# Design review: a nanobody against a flatworm TED_complement domain-containing protein

The starting design was a 113-residue nanobody (VHH) against a TED_complement domain-containing protein from Platyhelminthes, possibly a single domain of it. All structures were computed, and each change in binding reflects a model's assessment of the interface rather than a measurement.

Target sequence: MGALSNLLYAMGNLEFSDSQRQASLALEYLCRTYPLVDEVVSESMGPVLHEEFIKNPDSHYLQMTPLQADILVSNKVNYTGGGWFTCFHQ

Starting design: QVQLQESGGGLVQAGGSLRLSCAASGNIFGIIEMGWYRQAPGKEREFVAAISNRGTTEYADSVKGRFTISRDNAKNTVYLQMNSLKPEDTAVYYCASNFGQYWGQGTQVTVSS

Backbone model:
């Protein structure tokens, strides 16, 4: 879980495209290898963004918007509270 | 299963203002993004505005400076404040979540000269 959160954060970090690429390729491999990982990643980014990522893991991050990046850097993999209508802080 | 219900559409004169609402219900814990799209007759649906789970906003160039997306977490509702409306803003406005995973039924906005 911590490793998935770190990879999602890295994929959404628009400042470092080389790190985005490596995180994307690692996440794609994990999603293809482990169905439970695929489910968690799909839930954290939603099925639409997940499909774009899986189809083009080596390129989707080049066109990633700041809003999409926010989804990834704030990913819900370790989140146990309410939905997006609630605050992350305690 | 997320349900999205728009309200607030109607007829308004050019230069006027209108506020759309989109209330989310059902499994709202799965929502990570909410946005607005619009479709004019004979045209493709186009992006208008979106807001992320961290509050980051994005706007189509055609509406920047005139439209504002916001949210009210207590009501599970997202708003689109539309100012300085133009006839070319006339469309059915759709609320969507998670980049188009769920859609509302749409609300008509008509801007007259």

Numbering is sequential along each chain, with no antibody scheme applied. Residues belong to the binder unless marked as the target's.

The nanobody initially covered two areas. On the target's helices, CDR1 Ile32 lay against target Met45, Ile71 and Lys76, CDR2 ran along target Leu67, Asp70 and Ser74, and CDR3 Phe99 rested on a largely hydrophobic patch around target Leu49 and Ile71. Near the target's C-terminus, framework and CDR residues surrounded target Trp84 and Phe85. Each trial modified the incumbent, the best design up to that point.

## Trial 1

The Gly30Arg/Ile32Tyr change was predicted to hurt binding. In CDR1, Gly30 had grazed target Lys76, while Ile32 supplied nonpolar packing. The variant had no reliable pose and was dropped. Arginine near a lysine, or crowding by tyrosine, could have been responsible.

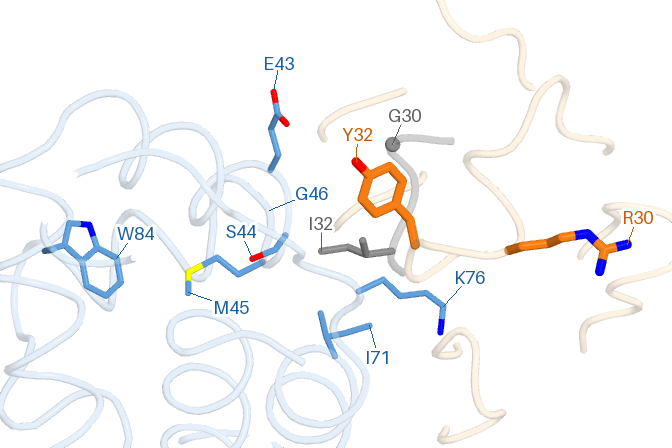
Gly30Arg/Ile32Tyr near target Met45, Ile71 and Lys76, with old side chains gray, new ones orange and target residues blue. Only one of the repeated predictions is pictured each time, with dashes for its possible hydrogen bonds; the discussion ignores those that don't recur across predictions.

## Trial 2

With Asn53Asp/Arg54Trp/Thr57Asn/Phe99Asn, the modelled complex seemed more loosely bound. Asn53 had hydrogen-bonded to target Ser74, Arg54 had lain against target Asp70, and Phe99 had covered the hydrophobic patch. Losing both a complementary charge and an aromatic ring may have mattered, but no dependable pose emerged. The starting design stayed.

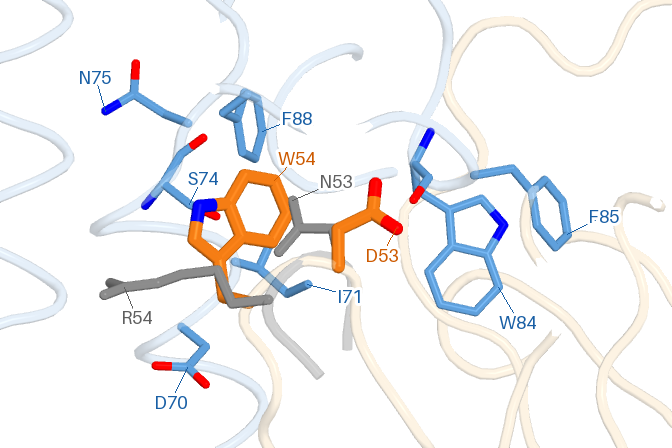
Asn53Asp and Arg54Trp overlaid on the earlier pose, near target Asp70, Ser74 and Trp84.

## Trial 3

With Phe29Asp/Gly30Gln applied, predicted binding was greatly enhanced. Phe29 had touched target Gly82 and made a backbone hydrogen bond to target Lys76, whereas neither new CDR1 residue held a steady contact. The pose shifted: Ala24, Ile31 and Met34 lost their packing on target Trp84 or Phe85, and Thr56 gained target Leu67. The pair may have favored seating on the helices, though the contacts alone did not explain so large a gain. This became the incumbent.

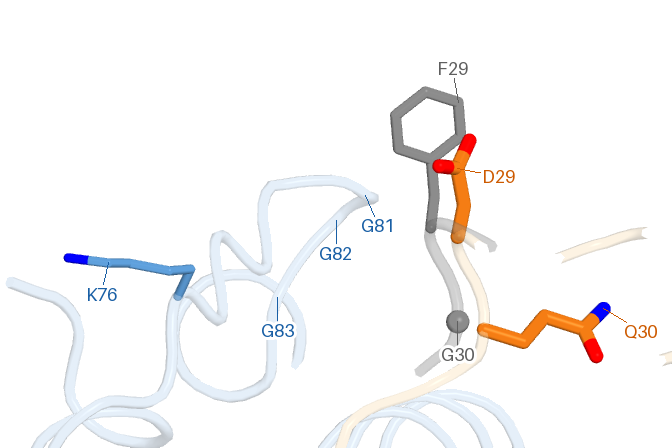
Phe29Asp/Gly30Gln near target Lys76 and Gly82.

## Trial 4

The bottom line on Gln30Ser/Ile32Leu/Phe99Tyr/Gln101Glu was improved predicted binding. Leu32 kept target Met45 and Ile71 and also reached target Ser44. Tyr99 gave up target Leu67 but retained target Val48, Leu49, Gln68 and Ile71. Glu101 lay on target Pro47 as glutamine had, and Ser30 made no steady contact. No single substitution could be credited, and all four were carried forward.

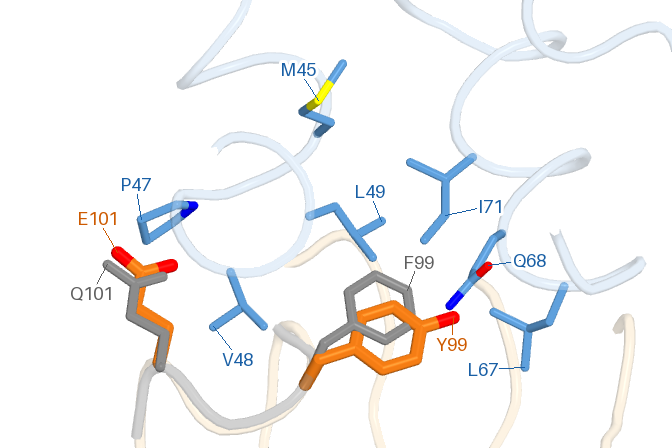
Phe99Tyr and Gln101Glu near target Pro47, Val48, Leu49 and Ile71.

## Trial 5

The Ala50His/Ile51Pro/Thr57Ile/Gly100Asn change was predicted to hurt binding badly. The three original CDR2 residues had only brushed target Leu67, and Gly100 target Val48. The variant could not be placed with confidence and was discarded. Proline in a strand, or loss of a flexible glycine, might have distorted the binder itself.

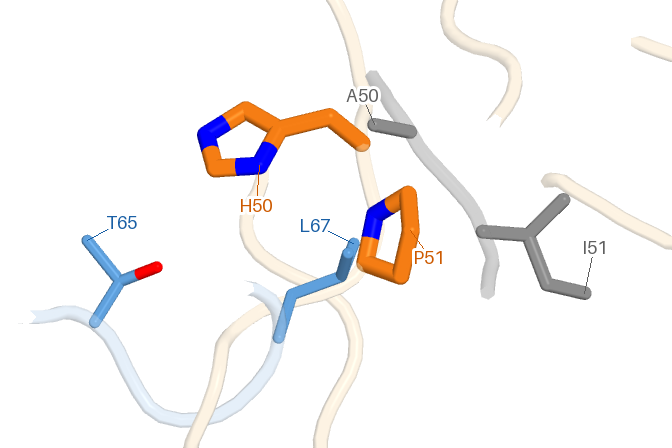
Ala50His and Ile51Pro overlaid on the earlier pose, near target Thr65 and Leu67.

## Trial 6

With Thr57Tyr/Tyr99Trp, the computed complex seemed more loosely bound. Position 57 remained marginal, while Trp99 traded target Val48 for Leu67. In CDR2, Ser52 and Arg54 lost contacts with target Asp70, although Arg54, Thr56 and Glu58 found new hydrogen bonds. The larger rings may have nudged the loop into a poorer fit. Neither was kept.

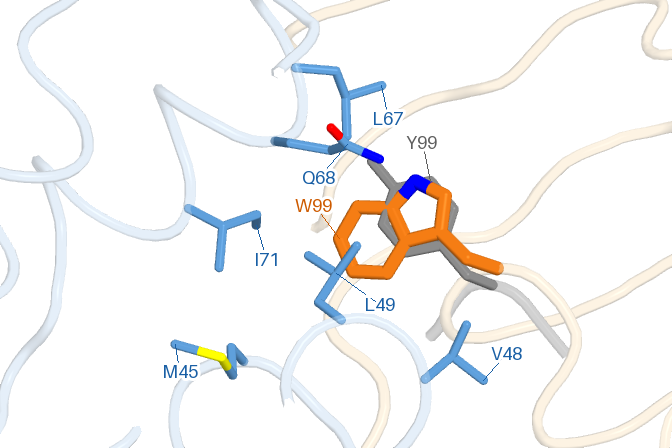
Tyr99Trp near target Val48, Leu49, Leu67 and Ile71.

## Trial 7

With Ser30Gly/Leu32Ile/Tyr99Phe/Glu101Gln applied, predicted binding was reduced. These reversions to the starting residues cost position 32 its contact with target Ser44. Phe99 regained target Leu67 and Thr56 hydrogen-bonded to target Asp70, yet these additions did not make a better design. The result supported the trial 4 set as a group, and it was retained.

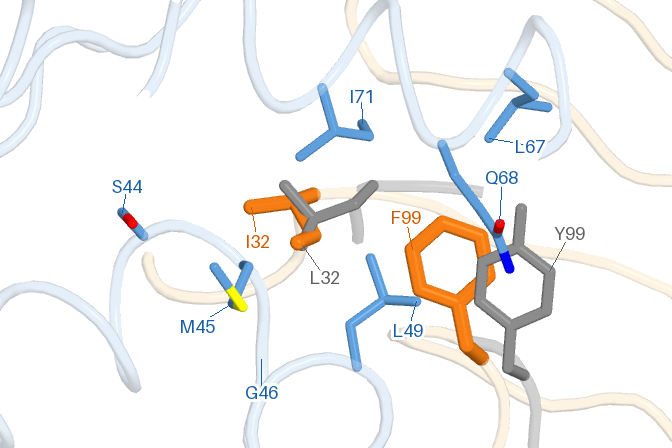
Leu32Ile and Tyr99Phe near target Ser44, Met45, Leu67 and Ile71.

## Trial 8

Leu32Asn/Asn53Phe/Tyr99Phe/Glu101Gln came out with much poorer predicted binding. No trustworthy pose was found, and the incumbent stood. The two CDR3 reversions had been compatible with a defined pose in trial 7, which cast suspicion on the others. Asn32 may have covered target Met45 and Ile71 poorly, and Phe53 added bulk where there had been no steady contact.

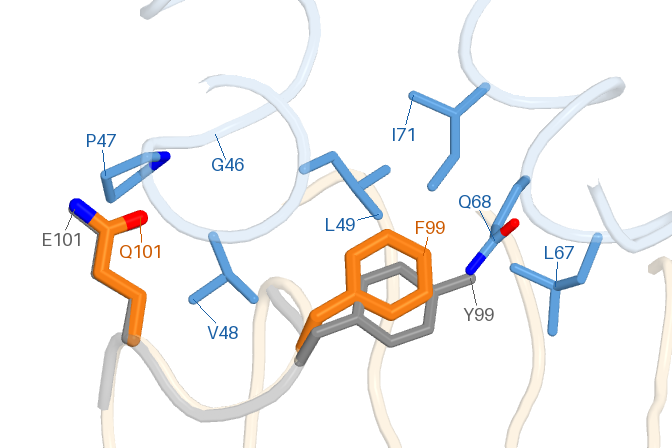
Tyr99Phe and Glu101Gln overlaid on the earlier pose, near target Pro47, Leu49 and Ile71.

## Trial 9

The Leu32His change was predicted to help binding. Histidine preserved the packing on target Ser44, Met45 and Ile71 and added hydrogen bonds to the backbone of target Glu43 and Ser44. Its ring offers both a flat packing surface and polar nitrogens, which probably suited the exposed backbone at this helix end. The variant became the incumbent.

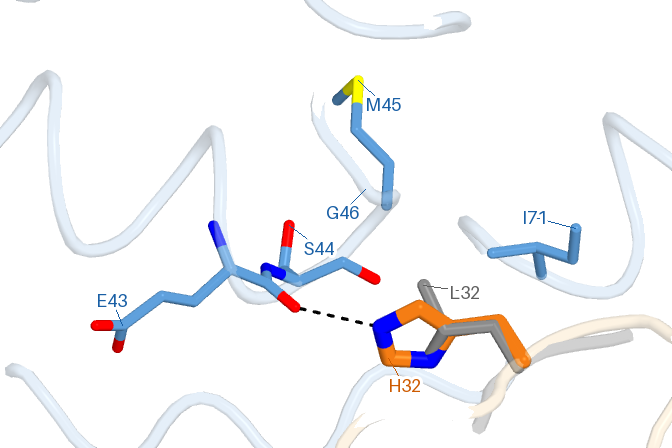
Leu32His near target Glu43, Ser44, Met45 and Ile71.

## Trial 10

With Tyr99Arg, the modelled complex seemed less tightly bound. Arginine still reached target Val48 and Gln68 but lost target Leu49 and Ile71. New packing by Glu33 on target Ile71 and Glu58 on target Leu67 did not compensate. A flexible, charged chain apparently covered the hydrophobic patch less well than a ring, so Tyr99 stayed.

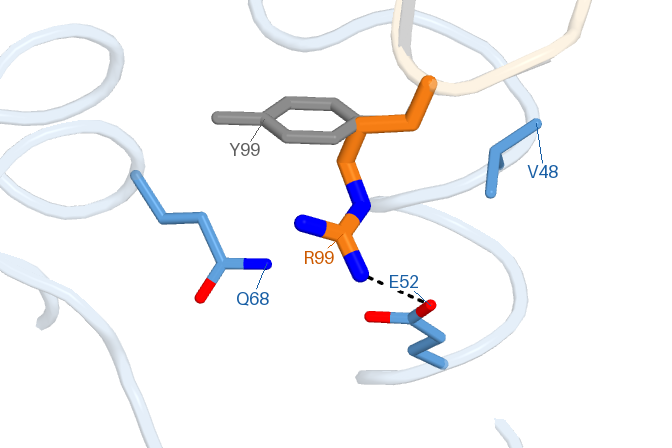
Tyr99Arg near target Val48, Glu52 and Gln68, with the old binder overlaid on the new pose.

## Trial 11

With Ile51Leu/Thr57Ser/Tyr99Phe/Glu101Asp applied, predicted binding was sharply reduced. Each substitution was conservative, yet the pose became uncertain. Ile51 and Thr57 had scarcely met target Leu67, and the shorter Asp101 might have fallen short of target Pro47. The cause was unresolved and the set was rejected.

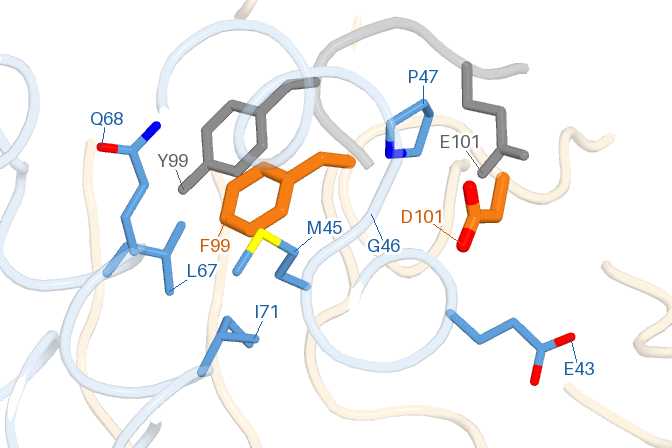
Tyr99Phe and Glu101Asp near target Pro47, Leu67 and Ile71.

## Trial 12

The bottom line on Glu101Phe was far poorer predicted binding. Glu101 had rested on target Pro47, and although aromatic rings often stack well on proline, this substitution alone left no convincing pose. The position may need a slender, polar side chain. Glu101 was kept.

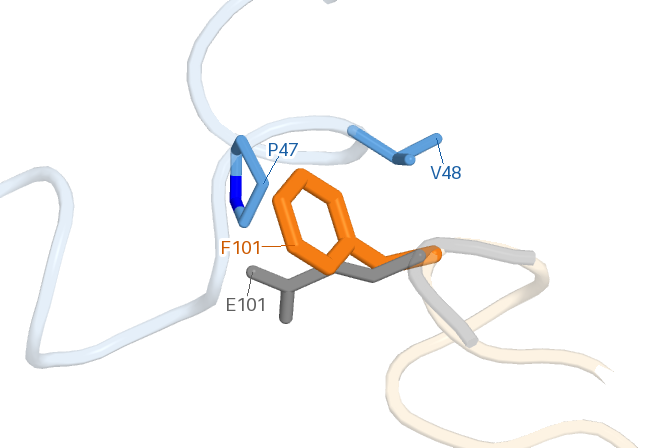
Glu101Phe overlaid on the earlier pose, near target Pro47 and Val48.

## Trial 13

The Glu58Asp/Tyr99Pro change was predicted to hurt binding severely. Glu58 had hydrogen-bonded to target Thr65, which a shorter acid might not reach. Proline removed the aromatic cover of the hydrophobic patch and would constrain CDR3. With no reliable pose, the effects could not be separated, and the incumbent remained.

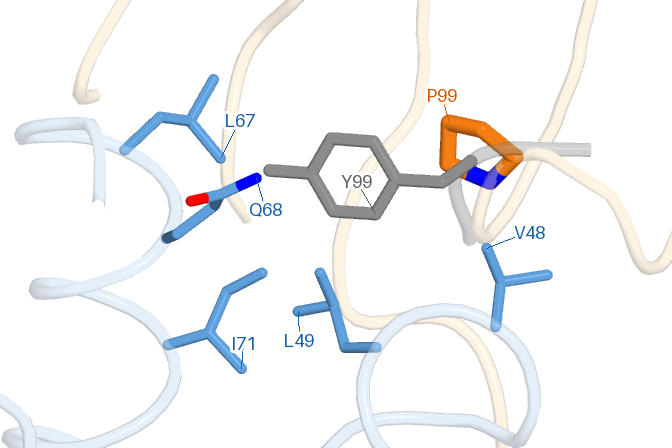
Tyr99Pro overlaid on the earlier pose, near target Val48, Leu49 and Ile71.

## Trial 14

With Glu58Leu/Tyr99Trp, the computed complex seemed far more loosely bound. Its pose was poorly defined, and it was set aside. Leucine cannot make the side-chain hydrogen bond to target Thr65. Since Trp99 had docked in trial 6, losing Glu58 was a plausible cause, though the backgrounds differed.

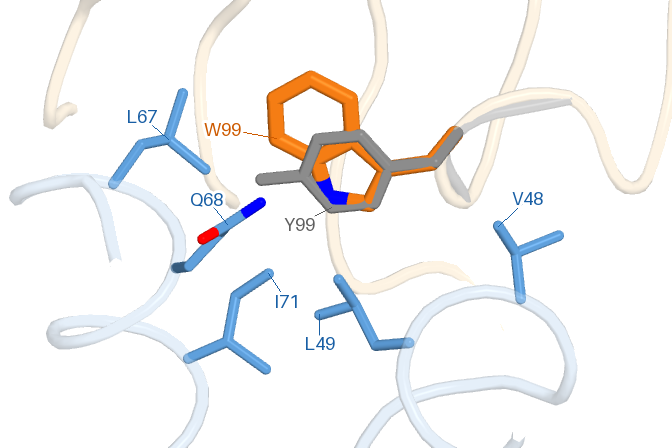
Tyr99Trp overlaid on the earlier pose, near target Leu49, Gln68 and Ile71.

## Trial 15

With Glu33Arg/Thr56Ser/Glu58Thr/Gly100Arg applied, predicted binding was greatly reduced. Glu33 and Thr56 had packed against target Leu67, and Glu58 had held target Thr65. Two long cations and two shortened side chains may have disrupted this fit, but no credible pose showed how. None was carried forward.

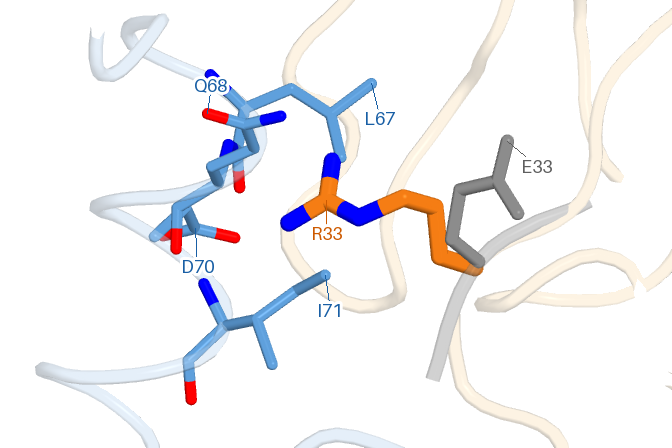
Glu33Arg overlaid on the earlier pose, near target Leu67, Asp70 and Ile71.

## Trial 16

Glu101Ile came out with much poorer predicted binding. Like phenylalanine, branched isoleucine beside target Pro47 gave no dependable pose, and it was dropped. Glutamine and glutamate had both been accommodated, suggesting a preference for a long polar side chain, although the contact itself did not reveal why.

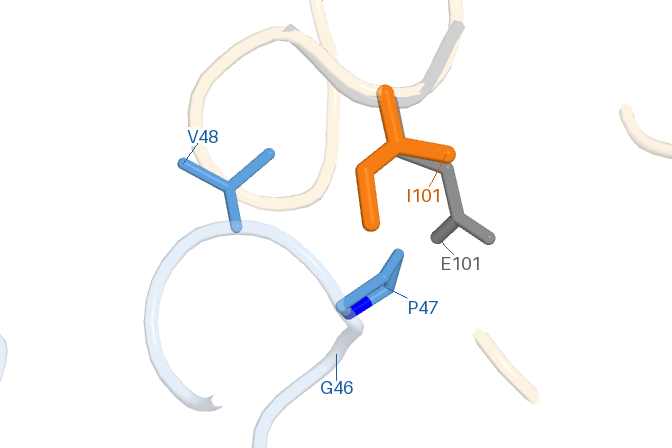
Glu101Ile overlaid on the earlier pose, near target Gly46, Pro47 and Val48.

## Trial 17

The Ser52Trp/Arg54Ser/Thr57Ile/Tyr99Thr change was predicted to hurt binding heavily. It removed the side chains that gave target Asp70 a hydrogen bond (Ser52) and a salt bridge (Arg54), along with the ring at position 99. Any of these losses could have left the pose undefined, as it proved to be. The incumbent held.

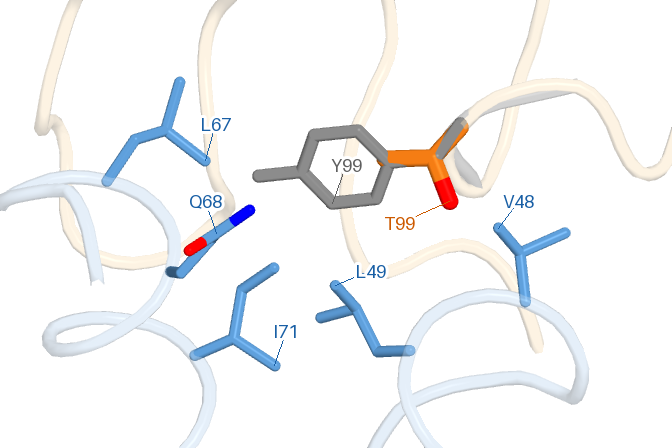
Tyr99Thr overlaid on the earlier pose, near target Val48, Leu49 and Ile71.

## What the target wants

The best design came from trial 9 and carried Phe29Asp/Gly30Ser/Ile32His/Phe99Tyr/Gln101Glu. Its modelled interface was confident, and its predicted binding was far better than the starting design's.

Final design: QVQLQESGGGLVQAGGSLRLSCAASGNIDSIHEMGWYRQAPGKEREFVAAISNRGTTEYADSVKGRFTISRDNAKNTVYLQMNSLKPEDTAVYYCASNYGEYWGQGTQVTVSS

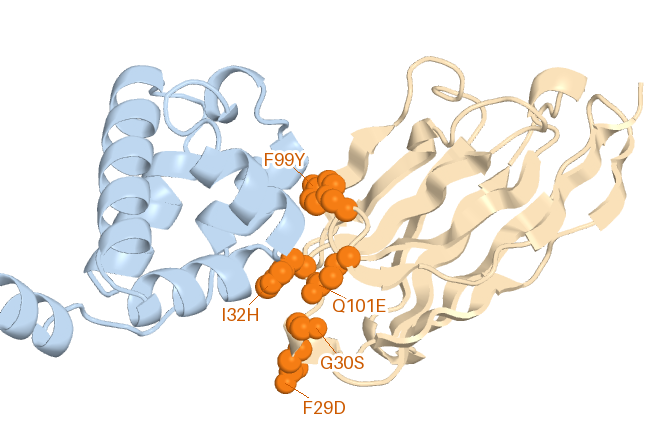
The final complex, with the target pale blue, the binder pale orange and side chains that differ from the start as orange spheres.

The predictions favored a binder seated on the target's helices, with no need for target Trp84 or Phe85, and with polar residues at 29 and 30. They favored histidine at 32, packing on target Met45 and Ile71 while hydrogen-bonding to the neighboring backbone. At 99 they favored an aromatic ring over target Val48, Leu49 and Ile71, with tyrosine in the best design, and at 101 glutamate beside target Pro47.

The favored design also kept Ser52 and Arg54 on target Asp70, Glu58 on target Thr65, and Glu33 and Thr56 against target Leu67. These residues were only ever changed in combination, so their individual importance remained uncertain. The clearest things to avoid, each predicted to weaken binding on its own, were arginine at 99 and phenylalanine or isoleucine at 101.